Scientist: The target is a proteinase inhibitor from Bdelloidea: MPTSTTKTCWPELVGKTGDEAVQLIKEESGLSKVHVCGPGSRTTRDIDDERVRVYVDENNQVTTEPSVG

The starting nanobody, numbered sequentially, is: QVQLVESGGGSVQAGGSLRLSCAASGVTRPIFSMGWFRQAPGKQREFVAAINVDSGSTYYADSVKGRFTITRDNAKNTMYLQMDSLKPEDTAVYYCNALIWNEYYEGDLYWGQGTQVTVSS

Co-folded model of the target and the binder:
């Protein structure tokens, strides 16, 4: 399990594959709502403190630092 | 439902080769990416390789570059990992994974059950 300090963003994952990013985020955070969002994704405007969206380009590379929300 | 089934694992001496396969079944939506992770006893699961289905772009962990080659059969939902110049450090359970698009254009990560690869010196 992660330490007492809760990590909410993963800048180190920009440029990694979506597979790598989802796996690492689930492992470090323990969250289950971790999804890849591709070009053309429709995302809700709500805030969910148990969710991480991983935005990737068409080549499966993470484009935006993943964060809880 | 979606099932990923690995095959091709086994025991080999250092310097040898193995070819892993991963067959996806029960897939009703497009696959975005397929890949491999591995986990040695007492270690965290680590990325090995991935292939983007549409572009064919491949990605490798530094520890396997030049030794492992990931490929995919376009006509089948089957992926392969050719592992050459195997080292004892490659000993692990190898897991196939896939990112598959749902109806909301979100990629969900699916896993196989794993296949053991053992490399003896």
């Amino acid at each position: 399990m992660p330490t007492s300090t809760t990590k909410t963003c993963w800048p180190e994952l920009v440029g990694k594959t979506g597979d790598e990013a989802v796996q690492l985020i689930k492992e470090e955070s323990g969250l289950s709502k971790v999804h890849v969002c591709g070009p053309g994704s429709r995302t809700t405007r709500d805030i969910d403190d148990e969710r991480v969206r991983v935005y990737v380009d068409e080549n499966n590379q993470v484009t935006t630092e993943p964060s809880v929300g | 439902q979606v099932q990923l089934v690995e095959s091709g694992g086994g025991s080999v001496q250092a310097g040898g080769s193995l070819r892993l396969s991963c067959a996806a079944s029960g897939v009703t939506r497009p696959i975005f990416s397929m890949g491999w992770f591995r986990q040695a006893p007492g270690k965290q699961r680590e990325f090995v390789a991935a292939i983007n289905v549409d572009s064919g772009s491949t990605y490798y962990a530094d520890s396997v570059k030049g030794r492992f080659t990931i490929t995919r059969d376009n006509a089948k939902n089957t992926m392969y990992l050719q592992m050459d110049s195997l080292k004892p450090e490659d000993t692990a359970v190898y897991y196939c994974n896939a990112l598959i698009w749902n109806e909301y254009y979100e990629g969900d990560l699916y896993w196989g059950q794993g296949t053991q690869v053992t490399v003896s010196s």

Colleague: Every structure and outcome here is a computed prediction, with no measurement behind it.

Scientist: I'm thinking about F32M in the binder's CDR1, where phenylalanine rests against the target's V56 and N60. Worth it?

Colleague: Probably not; binding is predicted to fall sharply. Methionine contacts target V36 instead, while binder W101 loses V36 and binder F37 gains target E20. A flexible chain probably fills this spot less well than a flat ring.

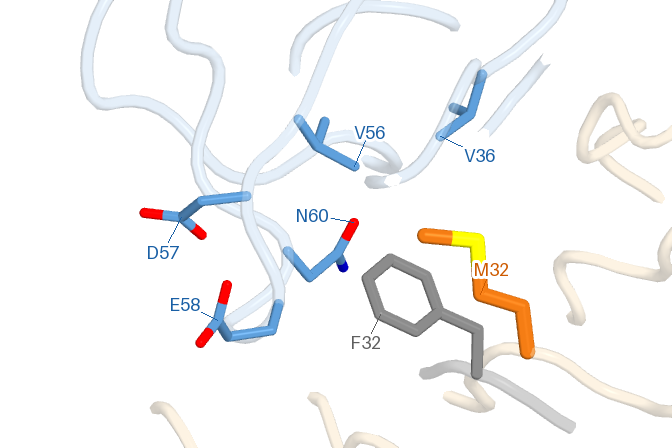
F32M near target V36, V56 and N60, with the old side chain gray, the new one orange and target residues blue. Only one of the repeated predictions is pictured each time, with dashes for its possible hydrogen bonds; only those that persist from model to model count as bonds in the text.

Scientist: In CDR3, binder G107 makes a backbone hydrogen bond with target V36, and L109 touches target V22. Does G107P with L109V compromise recognition?

Colleague: Yes, predicted recognition suffers badly, and no reliable pose emerges. Proline has no backbone NH to donate and valine has less reach than leucine, but this pair can't tell us which matters.

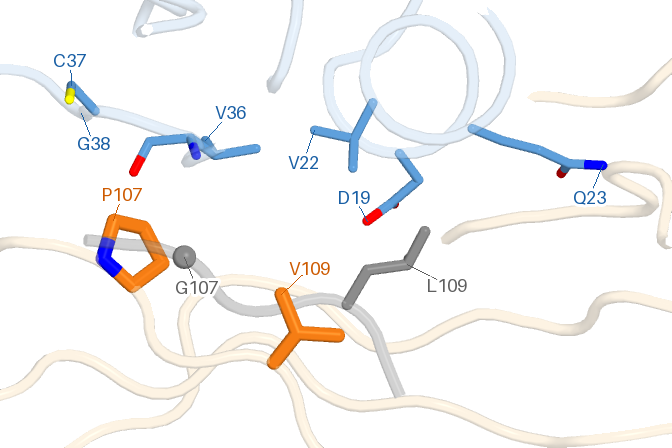
G107P and L109V with target D19, V22, Q23 and V36.

Scientist: Binder S33 in CDR1 hydrogen-bonds to target D19 and N60. Can S33H with L109I, beside target V22, out-bind the starting design?

Colleague: No, it's predicted to fall far short, with no dependable placement. Histidine may crowd a small polar site, or isoleucine's branching may fit poorly; neither is isolated.

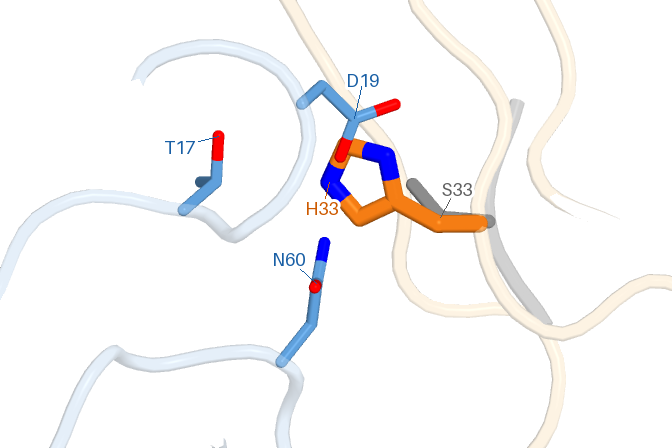
S33H laid onto the earlier design's pose, near target T17, D19 and N60.

Scientist: Binder Y59 in CDR2 lies against target T17 and Q61 and hydrogen-bonds to the backbone of target N59. Would Y59R bind any differently?

Colleague: Yes, more strongly in the prediction, so it carries forward. Arginine keeps T17, hydrogen-bonds to the target's G15 backbone and forms a salt bridge with target E20. Binder S57 also picks up target N59. A long, positive side chain seems suited to this loop and the acidic helix beside it.

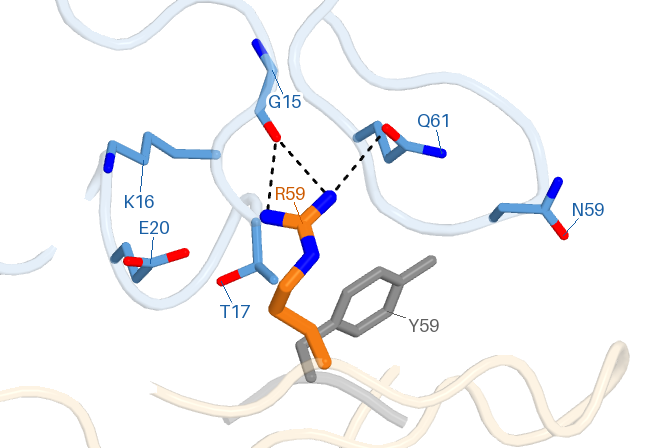
Y59R with target G15, T17, E20, N59 and Q61.

Scientist: Also in CDR2, binder N52 hydrogen-bonds to the target's E58 backbone and touches its N59 and N60. Does N52Q strengthen or weaken the complex?

Colleague: It's predicted to strengthen it, and joins Y59R in the best design so far. Glutamine lies along all three residues without that hydrogen bond. Binder F47 gains target T17, while binder S33 loses its bond to N60. The extra length may let the loop seat better.

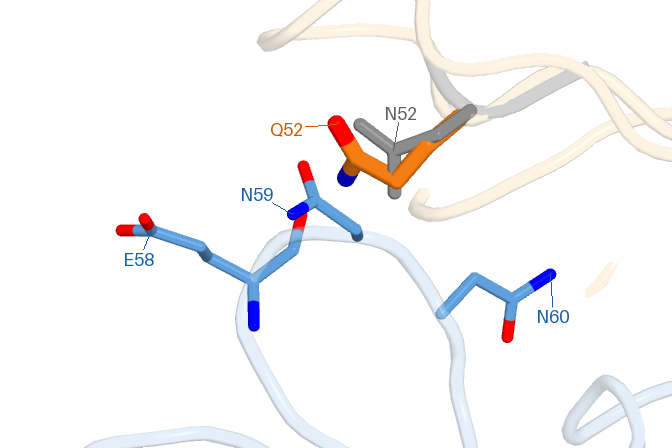
N52Q beside target E58, N59 and N60.

Scientist: Quick check on Q52S with L99A: gain, loss or wash? Binder Q52 covers that loop, and L99 in CDR3 sits against target G18, D19 and V36.

Colleague: A large predicted loss, leaving no trustworthy pose. Both changes shorten a contacting side chain and plausibly leave gaps, though their shares are unknown.

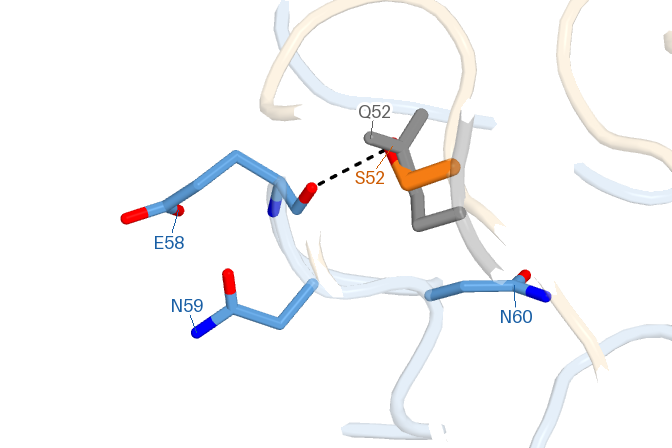
Q52S with target E58, N59 and N60.

Scientist: What about G107P alone, where the binder's backbone pairs with target V36? Worth it?

Colleague: Probably not; expected binding drops steeply, again without a convincing pose. So proline is enough by itself. It likely disrupts the pairing with the target's strand by removing the NH and restricting the backbone.

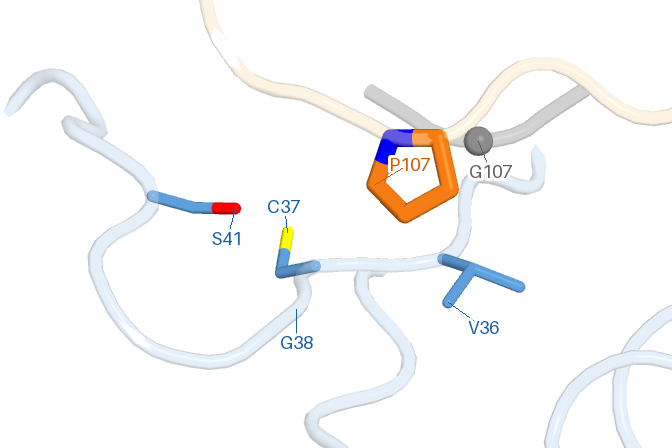
G107P near target V36, C37, G38 and S41.

Scientist: Binder S57 in CDR2 touches target N59. Does S57F, together with G107D at that backbone pairing, compromise recognition?

Colleague: Yes, severely, by prediction. The binder adopts a different pose, with F57 against target G38, P39, V56 and E58, and D107 making no consistent contact. Either change could drive the shift, so the ring's new contacts don't show that it helps.

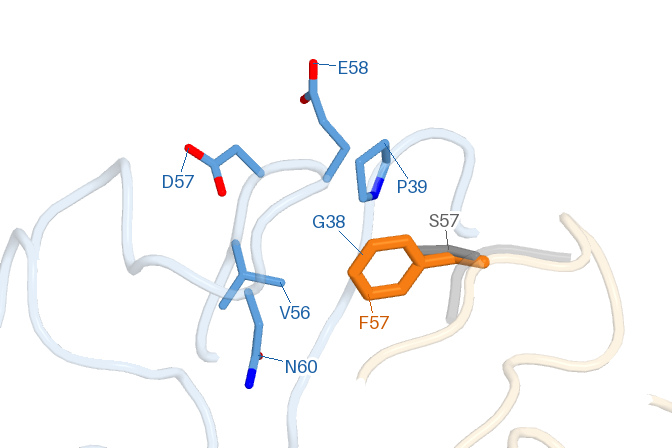
S57F near target G38, P39, V56 and E58, with the old binder laid onto the new pose.

Scientist: Binder N97 in CDR3 only grazes target D19. Can N97K out-bind the best design so far?

Colleague: No, it's expected to fall well behind, and the pose becomes uncertain. Lysine near aspartate sounds attractive, but there may be too little room for a long, charged chain. The contacts don't settle it.

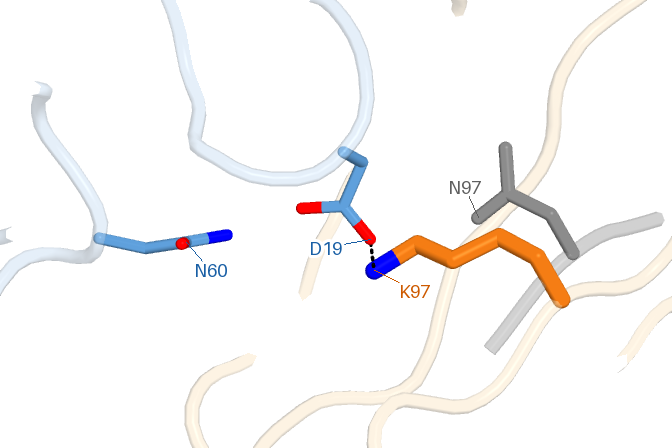
N97K with target D19 and N60.

Scientist: Binder R59 now bonds to the target's G15 backbone and touches T17. With Q52 in place, would reverting through R59Y alter binding?

Colleague: Yes, it's predicted to be much weaker. Tyrosine regains its old contacts, and binder S33, Q52 and Y105 recover hydrogen bonds. But the G15 bond goes, as does packing of binder F37, F47 and S57 on target E20, T17 and N59, respectively. Arginine may help seat that whole face.

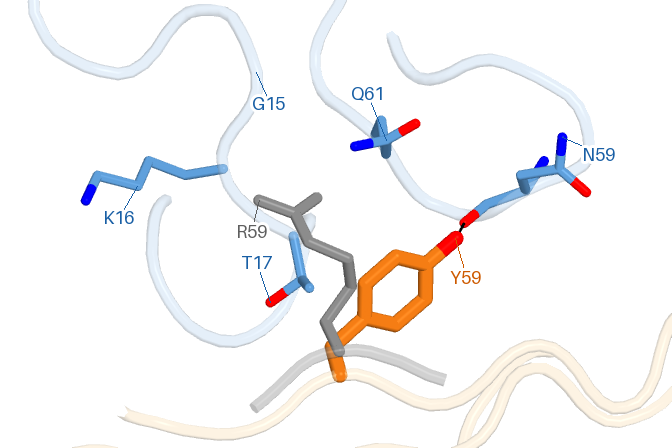
R59Y with target G15, T17, N59 and Q61.

Scientist: Binder F32 contacts target V56 and N60, and D108 in CDR3 hydrogen-bonds to target H35. Does F32L with D108V strengthen or weaken the complex?

Colleague: It weakens the modelled complex greatly, and no clear pose remains. Losing the ring would echo the methionine result, but valine also removes a hydrogen bond, so I can't blame either alone.

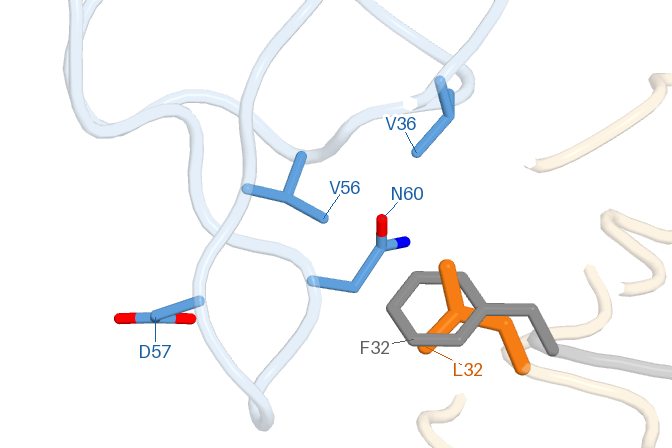
F32L near target V36, V56, D57 and N60.

Scientist: Binder A50 in CDR2 just brushes target T17, D19 and N60. A50K, plus G107L at the V36 pairing: gain, loss or wash?

Colleague: A heavy predicted loss, with no reliable docking. Both put bulk where there was almost none, so crowding at either site is plausible.

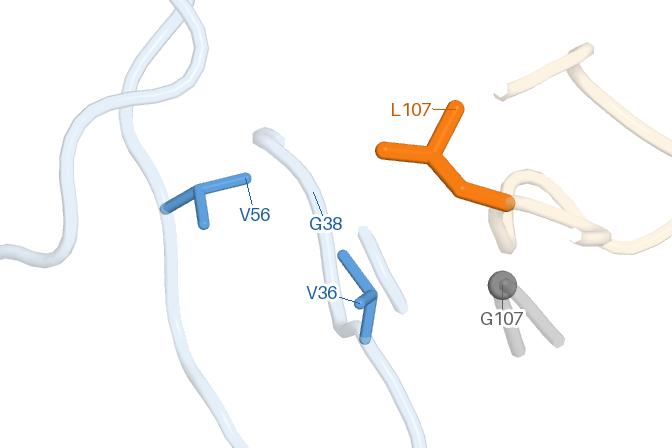
G107L near target V36, G38 and V56.

Scientist: And G107R alone, at the same binder contact with target V36? Worth it?

Colleague: Probably not; predicted binding falls a long way, and the placement is unresolved. Arginine keeps its backbone NH, so proline's missing donor can't explain everything here. The position probably needs glycine's small size or backbone freedom.

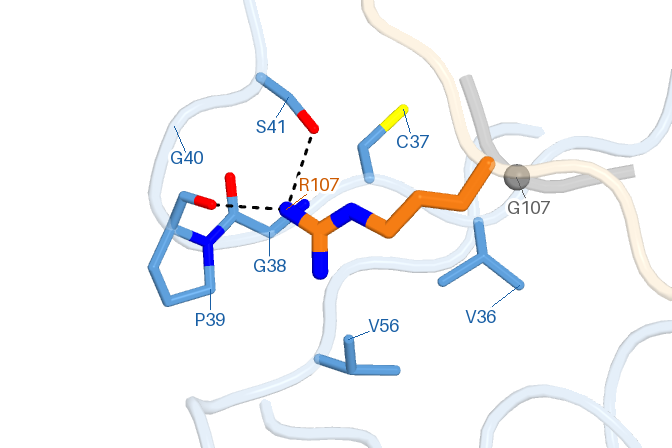
G107R with target V36 through S41 and V56.

Scientist: Does R59H compromise recognition, given the binder arginine's contacts with target G15 and T17?

Colleague: Yes, predicted recognition declines, though less than with tyrosine. Histidine likewise touches target T17 and Q61 and bonds to the target's N59 backbone, while binder F37 loses target E20. Neither ring makes the G15 bond, which suggests arginine's reach matters.

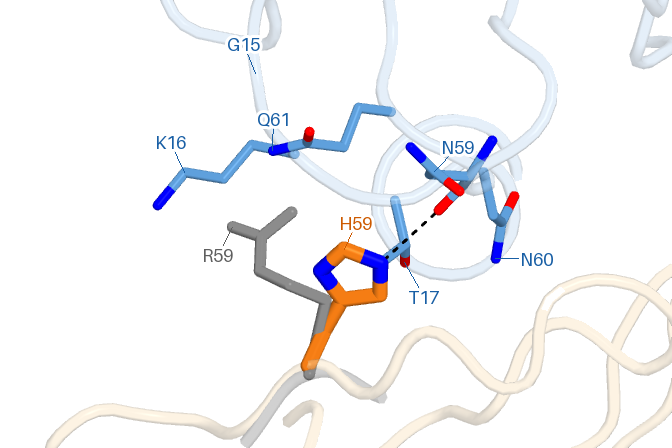
R59H with target G15, T17, N59 and Q61.

Scientist: Binder S55 in CDR2 hydrogen-bonds to target N59. Can S55N out-bind the best design so far?

Colleague: No, it falls far short in the prediction. Asparagine keeps that bond, and both it and binder Q52 gain bonds to the target's E58 backbone. However, Q52 stops packing against E58, and binder S57 loses N59. The contacts don't fully explain the drop, but extra hydrogen bonds evidently needn't help.

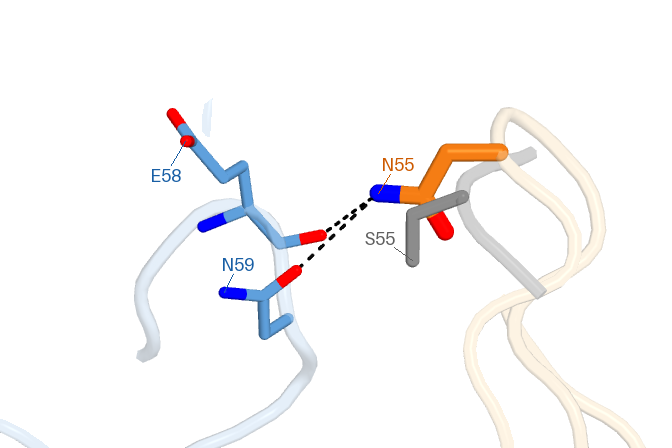
S55N beside target E58 and N59.

Scientist: In CDR3, binder Y105 now only skims target V36 and S41, while D108 hydrogen-bonds to target H35. Would Y105G with D108Y bind any differently?

Colleague: Yes, more strongly by prediction, and both changes are kept. G105 still just grazes V36, and Y108 packs against H35 in place of the hydrogen bond. Ring contact may suit that histidine, or glycine may relax the loop; the credit can't be divided.

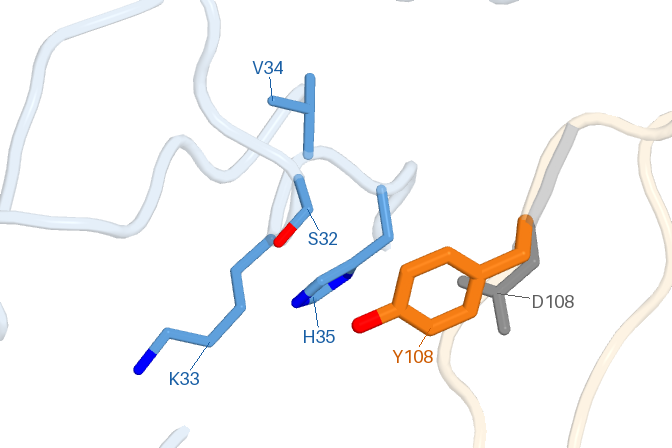
D108Y with target S32, K33, V34 and H35.

Scientist: Which design is best overall?

Colleague: The one carrying N52Q, Y59R, Y105G and D108Y, predicted to bind far better than the start, with a confidently modelled interface: QVQLVESGGGSVQAGGSLRLSCAASGVTRPIFSMGWFRQAPGKQREFVAAIQVDSGSTRYADSVKGRFTITRDNAKNTMYLQMDSLKPEDTAVYYCNALIWNEYGEGYLYWGQGTQVTVSS

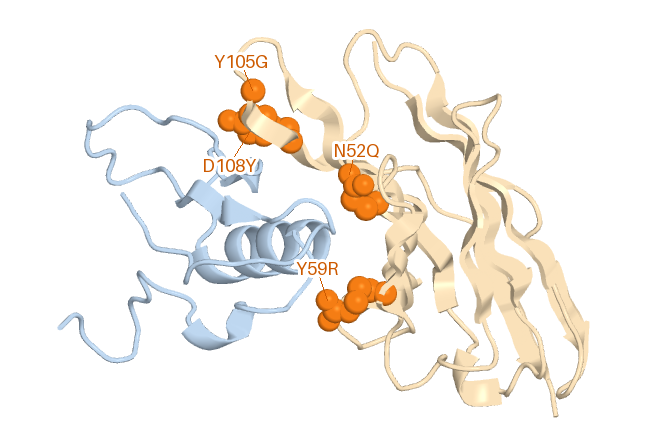
The whole final complex, with the target pale blue, the binder pale orange and side chains that differ from the start as orange spheres.

Scientist: So what does this target want from a binder?

Colleague: The predictions favor glycine at binder 107, paired with the backbone of target V36, and phenylalanine at 32, against target V56 and N60. In CDR2 they favor arginine at 59, reaching target G15 and T17, with glutamine at 52 and a small serine at 55 along the target's E58 to N60 loop. Tyrosine at 108, against target H35, is favored together with glycine at 105.

Binder F37, F47, L99, L109 and W111 cover the target's helix from G18 to Q23, and W101 lies on target V36 and G38. That suggests keeping them large and hydrophobic, though none is tested alone.

The predictions argue against replacing binder G107 or F32, putting tyrosine or histidine at 59, enlarging S55 to asparagine, or adding lysine at 97 simply because an acidic residue is nearby. Overall, they seem to reward close fit more than added hydrogen bonds.